Engineer: The target is Spore-associated protein A from Actinomycetes: MRLFRKSLVTATATLAVLAGGAITASPASAAAYNGACGSGYGVVNSAHVPNNKGTVFLTYNYSNDYNCAVTVRNDPGTALPMNVALRRAGDESSAKYDPGSYTTYSGPVYVYGNDTCMDWGGVIDGDQAVRYATNCS

The starting minibinder is: MKLKDLKIEKIGMFEAFDYILLMITLKDGSTLHVIFGKDGSIEVYFWDAAKDKKTELDYKDVVTKEEVKQLIKDYREKNQ

In silico complex, binder last:
Amino acid sequence: MRLFRKSLVTATATLAVLAGGAITASPASAAAYNGACGSGYGVVNSAHVPNNKGTVFLTYNYSNDYNCAVTVRNDPGTALPMNVALRRAGDESSAKYDPGSYTTYSGPVYVYGNDTCMDWGGVIDGDQAVRYATNCS
Amino acid sequence: MKLKDLKIEKIGMFEAFDYILLMITLKDGSTLHVIFGKDGSIEVYFWDAAKDKKTELDYKDVVTKEEVKQLIKDYREKNQ
């Protein structure tokens, strides 16, 4: 159930305001980081998944030295085959994965990485992005 | 559920690190995920589109190692 209901934080009553005609803003095409890694994790890298399908985010928590990765769809909808992958560079024993059919995102996955490079990537419906030996601190 | 009896719409592959994932989409939208590790291990998961539910399967009920290797080879040749 973790992926079907991404709670939107609902702010009450917004500003009101002036009305004007309805502004039909389209959502931005590039996915923003969705916060799924939790508090303390900030984005330190990203990779676009081809055909504008989404973005893989690499995040890091300076308090505990864990890296976290998620693959986020640009256009949530019917479940698609997805994955996110993360490991310390070259160290398969550290590797974590979250393969599944998801409506919004894959992950989070967490790998400890103090003063080391990271290998990371993801896939959405057959299109992938993978990066090797990044963020070596 | 045997691979040869499935109504397959498409097969994708995610290849990263020492990890290969075959993503087999069936005509009804369900997916079968076949994970092939560097050590020769195989894991199989089935996602039922109608129920949005994942089920772990015993891989030997679904595929042989030879079938998995052939699928990987076929995918690489088609997508060269």

Analyst: All structures and effects discussed here are a structural model's predictions, plausible but not confirmed by measurement.

Engineer: The first trial is F14→Y, on the binder's first strand. F14 rests against the target's N83, A85, G122, V123, Q128 and V130. What does adding a hydroxyl do?

Analyst: The design ranks far lower. No reliable pose emerges, so I can only infer that this patch accommodates a polar tip poorly.

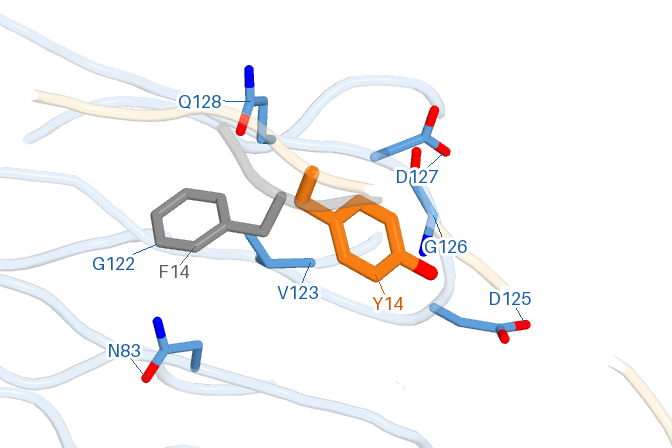
F14→Y near target N83, V123 and Q128, with the old side chain gray, the new one orange and target residues blue. Here and below, any dashes link polar atoms that lie close in one sampled model; a bond that most other predictions lack is treated as absent in the text.

Engineer: What about I35→V on the third strand, where isoleucine just grazes the target's P99?

Analyst: Predicted affinity falls sharply, again without a dependable pose. That faint contact doesn't explain so large a drop.

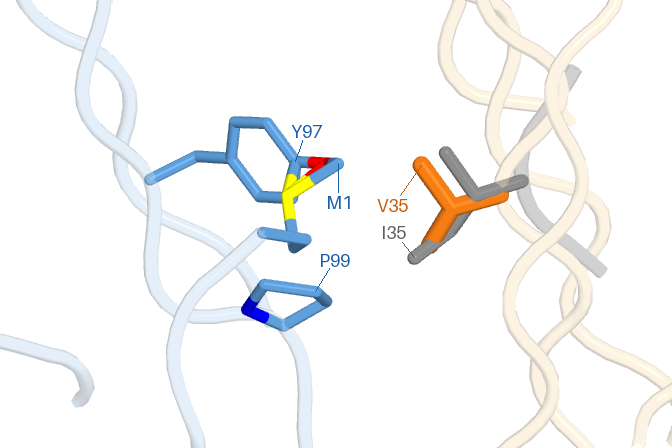
I35→V near target Y97 and P99.

Engineer: And F14→V, exchanging the ring on the target's V123 patch for a small branched group?

Analyst: It is expected to hurt badly. Valine reaches only the target's V123 and G126, the pose shifts, and binder K10 loses its salt bridge to target D125. Nonpolar character seems insufficient without the ring's breadth.

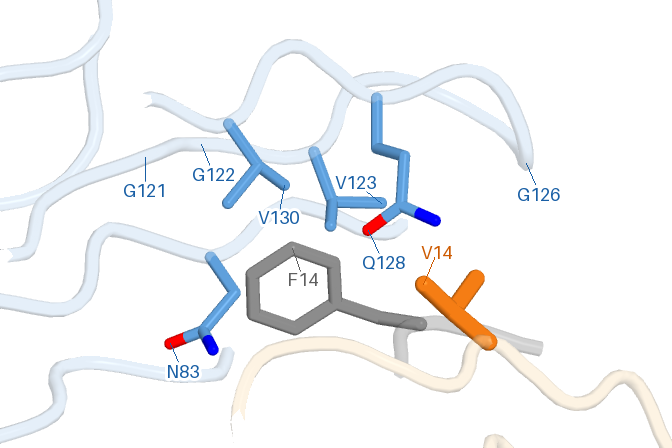
F14→V near target N83, V123 and G126.

Engineer: On the second strand, L21 touches the target's N83. How does L21→F fare?

Analyst: It ranks higher and becomes the best design so far. The ring lies against the target's Y97 and P99, while binder W47 gains target Y102. Tyrosine and proline both offer good surfaces for an aromatic ring, which may explain the gain.

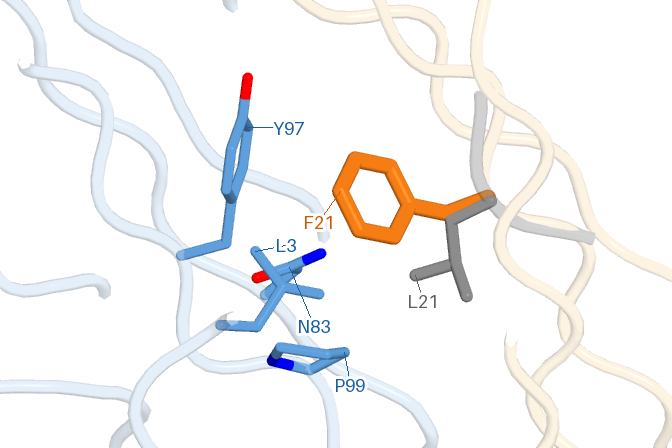
L21→F near target N83, Y97 and P99.

Engineer: With F21 in place, I35 still only brushes the target's P99. What does I35→V do now?

Analyst: Predicted affinity rises, and the replacement is kept. V35 meets the target's Y97, binder F21 trades target P99 for N83, and binder Y19 gains target A95. The smaller side chain may fit well only beside the larger F21, so a replacement's value can depend on its neighbours.

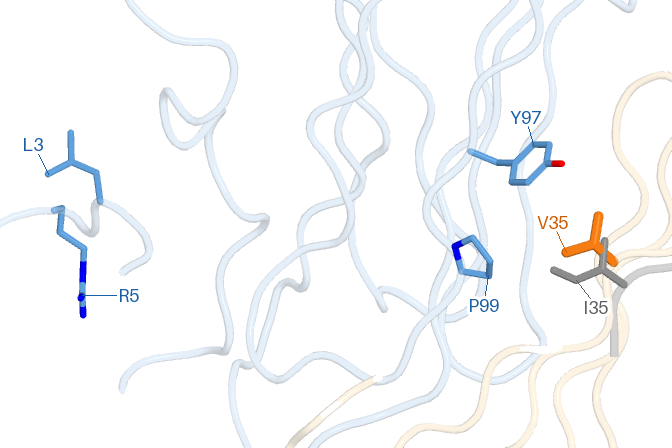
I35→V in the F21 design, near target Y97 and P99.

Engineer: E43, on the fourth strand, both touches and hydrogen-bonds to the target's Y97. What if E43→R reverses its charge?

Analyst: That is predicted to diminish binding. Arginine keeps a hydrogen bond to Y97 but no longer lies against it, suggesting that the bond alone isn't enough.

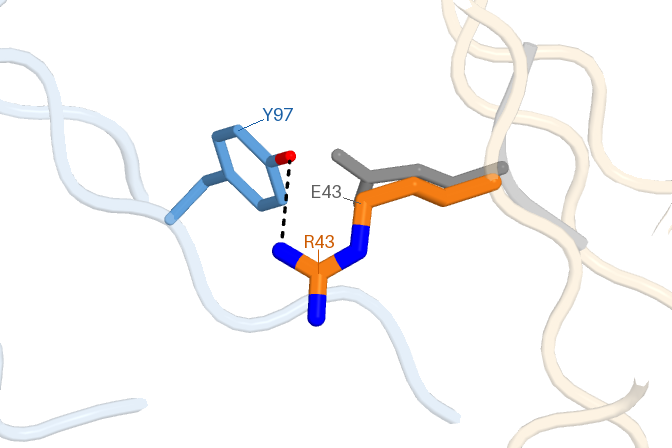
E43→R beside target Y97.

Engineer: M23, on the second strand, contacts the target's P81 and V123. What comes of M23→D?

Analyst: The design is predicted to bind much more tightly, so D23 joins F21 and V35 in the best design so far. Aspartate keeps P81, loses V123 and gains no partner, which leaves the improvement unexplained by the contacts.

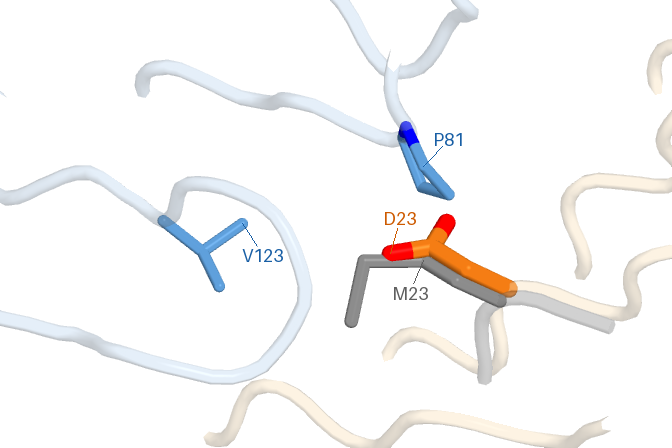
M23→D near target P81 and V123.

Engineer: The binder's loop residue F17 sits against the target's A85, L86, R87, D119, W120 and Y132, with a backbone hydrogen bond to Y132. How about F17→Y?

Analyst: It ranks far lower. Tyrosine touches only R87 and Y132, and the backbone bond disappears. The hydroxyl probably stops the ring from settling into this pocket.

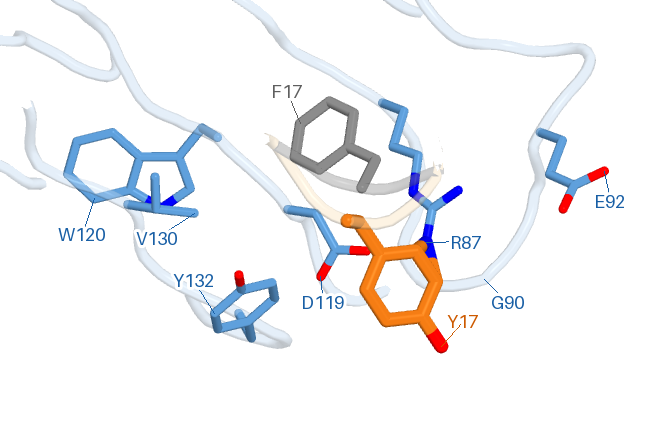
F17→Y near target R87, W120 and Y132.

Engineer: And F17→L in that same pocket?

Analyst: Predicted affinity is essentially unchanged, so F17 stays. Leucine keeps the pocket contacts and adds a backbone bond to target R87, although binder E15 loses its bond to target Q128. Nonpolar fit appears to matter more here than aromaticity.

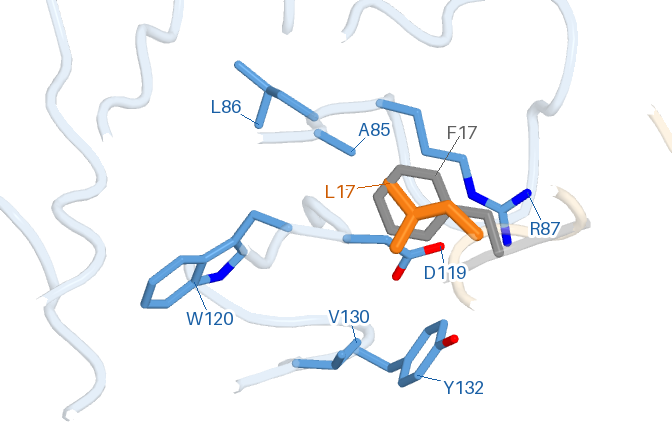
F17→L near target A85, R87, W120 and Y132.

Engineer: H33, on the third strand, lies over the target's P81, P99 and G100. What does H33→F do?

Analyst: It ranks about level and isn't adopted. Phenylalanine covers the same residues plus target S101, so either flat ring seems to suit this proline-rich surface.

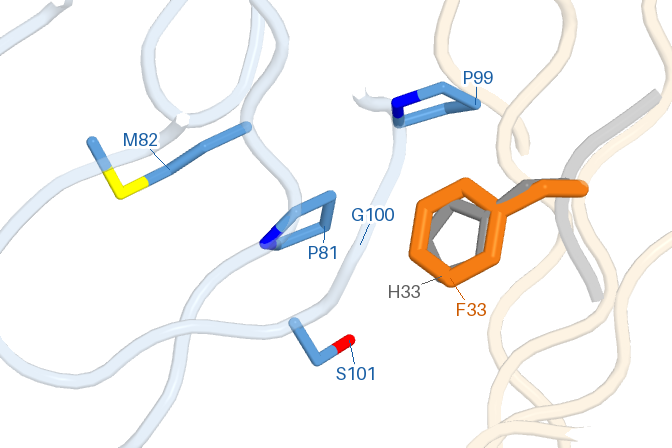
H33→F near target P81, P99, G100 and S101.

Engineer: What about E43→Y, putting a ring where glutamate bonds to the target's Y97?

Analyst: Predicted affinity falls. The new tyrosine scarcely reaches Y97 and makes no hydrogen bond to it, which likely accounts for the loss.

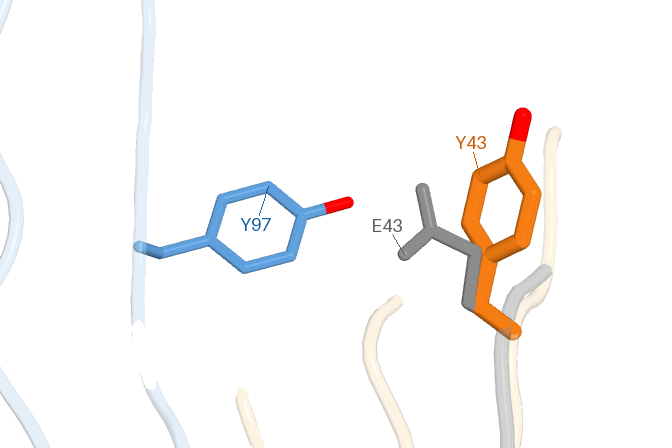
E43→Y beside target Y97.

Engineer: In the binder's loop, D18 forms a salt bridge with target R87 but also touches the like-charged target E92. How does D18→N come out?

Analyst: It is expected to make little difference, and D18 remains. Asparagine still touches E92. Removing the charge gives up an attraction and a repulsion, which may cancel.

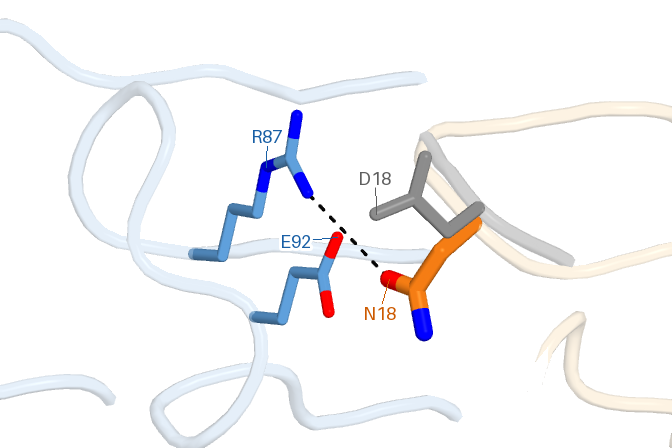
D18→N near target R87 and E92.

Engineer: V35 rests on the target's Y97. What happens with V35→W?

Analyst: This version is predicted to bind more weakly. Tryptophan contacts the target's Y97 and R5, but the pose moves and binder Y19 loses target A95 and Y97. The bulk probably displaces neighbouring contacts.

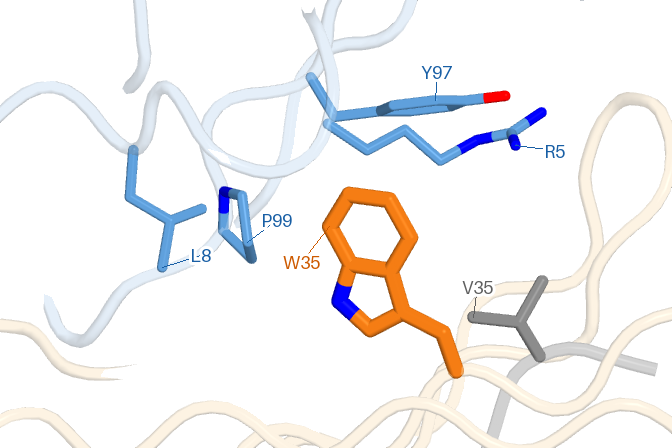
V35→W near target R5 and Y97.

Engineer: F14 currently covers the target's N83, G122, V123, Q128 and V130. What about F14→D?

Analyst: Predicted affinity falls steeply. Aspartate retains only V123, binder K10 loses its salt bridge, and binder F17 loses its backbone bond. A short, charged group apparently cannot replace the broad nonpolar ring.

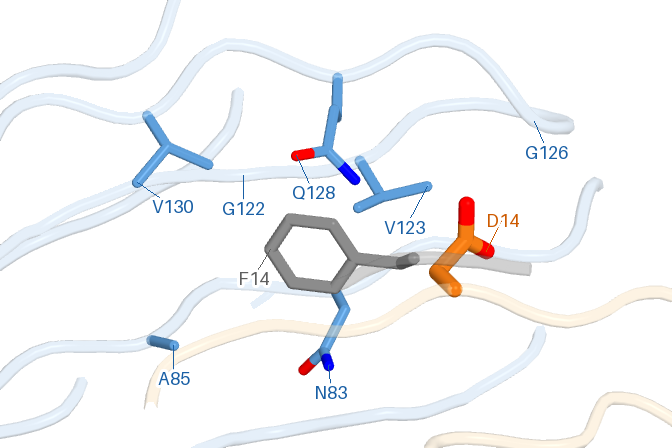
F14→D near target N83, V123, Q128 and V130.

Engineer: And V35→R, where valine meets the target's Y97?

Analyst: It is expected to hurt greatly. Arginine only skims Y97, and binder E43 loses its hold on that tyrosine too. The long, charged side chain likely disrupts the close fit around it.

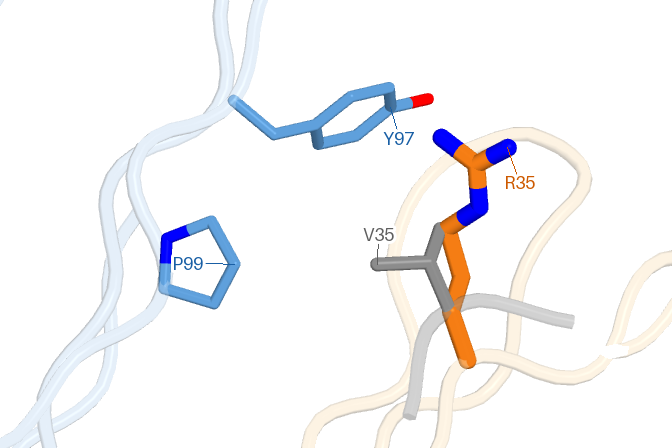
V35→R near target Y97 and P99.

Engineer: E15, on the first strand, makes a backbone hydrogen bond to the target's Q128. What does E15→G change?

Analyst: The design ranks lower. Glycine only brushes the target's Q128 and V130, and the bond is gone. Its flexibility may loosen the strand, so even a backbone contact can depend on the side chain.

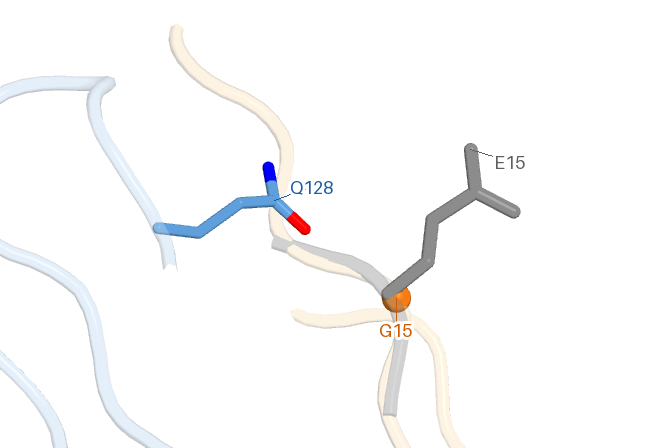
E15→G beside target Q128.

Engineer: How does F17→W fare in the pocket phenylalanine fills beside the target's W120 and Y132?

Analyst: It is predicted to diminish binding. Tryptophan touches the same residues but loses the backbone bond to Y132, perhaps because the larger ring nudges the loop out of position.

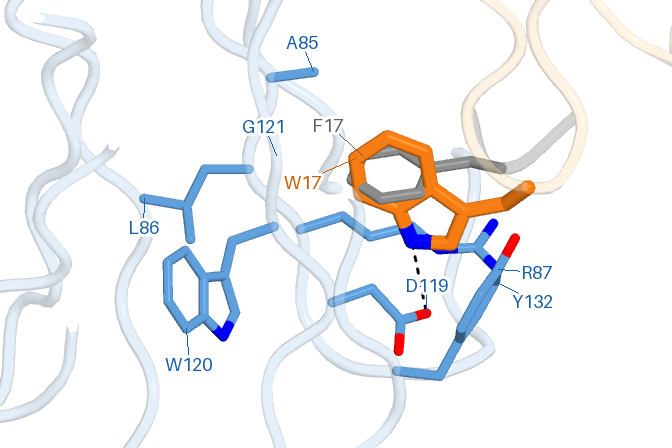
F17→W near target R87, W120 and Y132.

Engineer: Y19, on the second strand, leans on the target's E92, A95 and Y97. What about Y19→N?

Analyst: That design is predicted to bind far more weakly. Asparagine hydrogen-bonds to E92 and Y97, but the ring's packing is lost, as are binder V35's contact and binder E43's bond with Y97. The new polar bonds apparently cannot compensate.

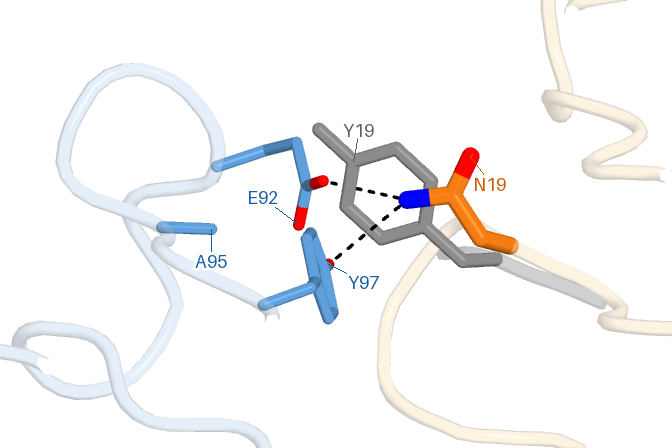
Y19→N near target E92, A95 and Y97.

Engineer: And E43→I, swapping the glutamate bonded to the target's Y97 for a nonpolar side chain?

Analyst: It ranks lower. Isoleucine's side chain cannot hydrogen-bond and hardly touches Y97. Of the residues tried here, only glutamate both bonds to it and lies against it, which may be its advantage.

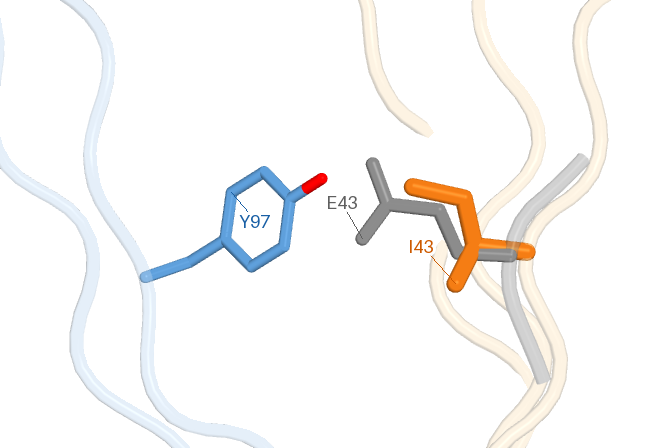
E43→I beside target Y97.

Engineer: Which design is best overall?

Analyst: The one carrying L21→F/M23→D/I35→V, which ranks far higher than the start and has a confidently predicted interface: MKLKDLKIEKIGMFEAFDYIFLDITLKDGSTLHVVFGKDGSIEVYFWDAAKDKKTELDYKDVVTKEEVKQLIKDYREKNQ

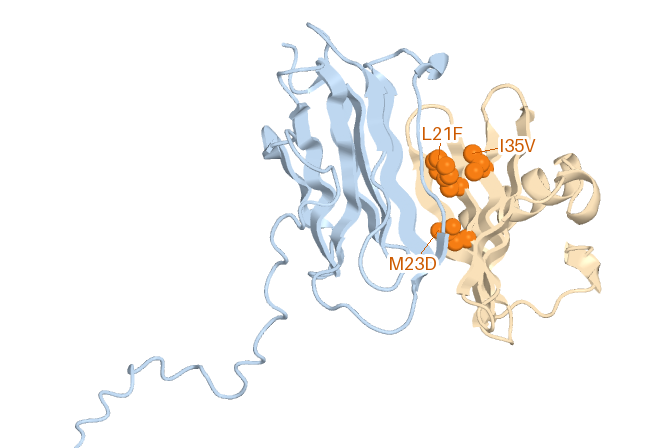
The final complex, with the target pale blue, the binder pale orange and the side chains from L21→F/M23→D/I35→V as orange spheres.

Engineer: What does this target want from a binder?

Analyst: The predictions favor two nonpolar anchors: phenylalanine at binder position 14, over the target's V123 patch, and phenylalanine or leucine at 17, with its backbone bond to target Y132 intact. Around the target's Y97, they favor aromatic rings at binder positions 19 and 21, glutamate at 43, and valine at 35 provided F21 is present. Aspartate is strongly preferred to methionine at 23, for unclear reasons, while 18 tolerates asparagine and 33 phenylalanine.

They argue against adding a hydroxyl to either anchor, shrinking 14 or 19, placing tryptophan at 17 or glycine at 15, crowding 35 with tryptophan or arginine, and exchanging the glutamate at 43 for arginine, tyrosine or isoleucine.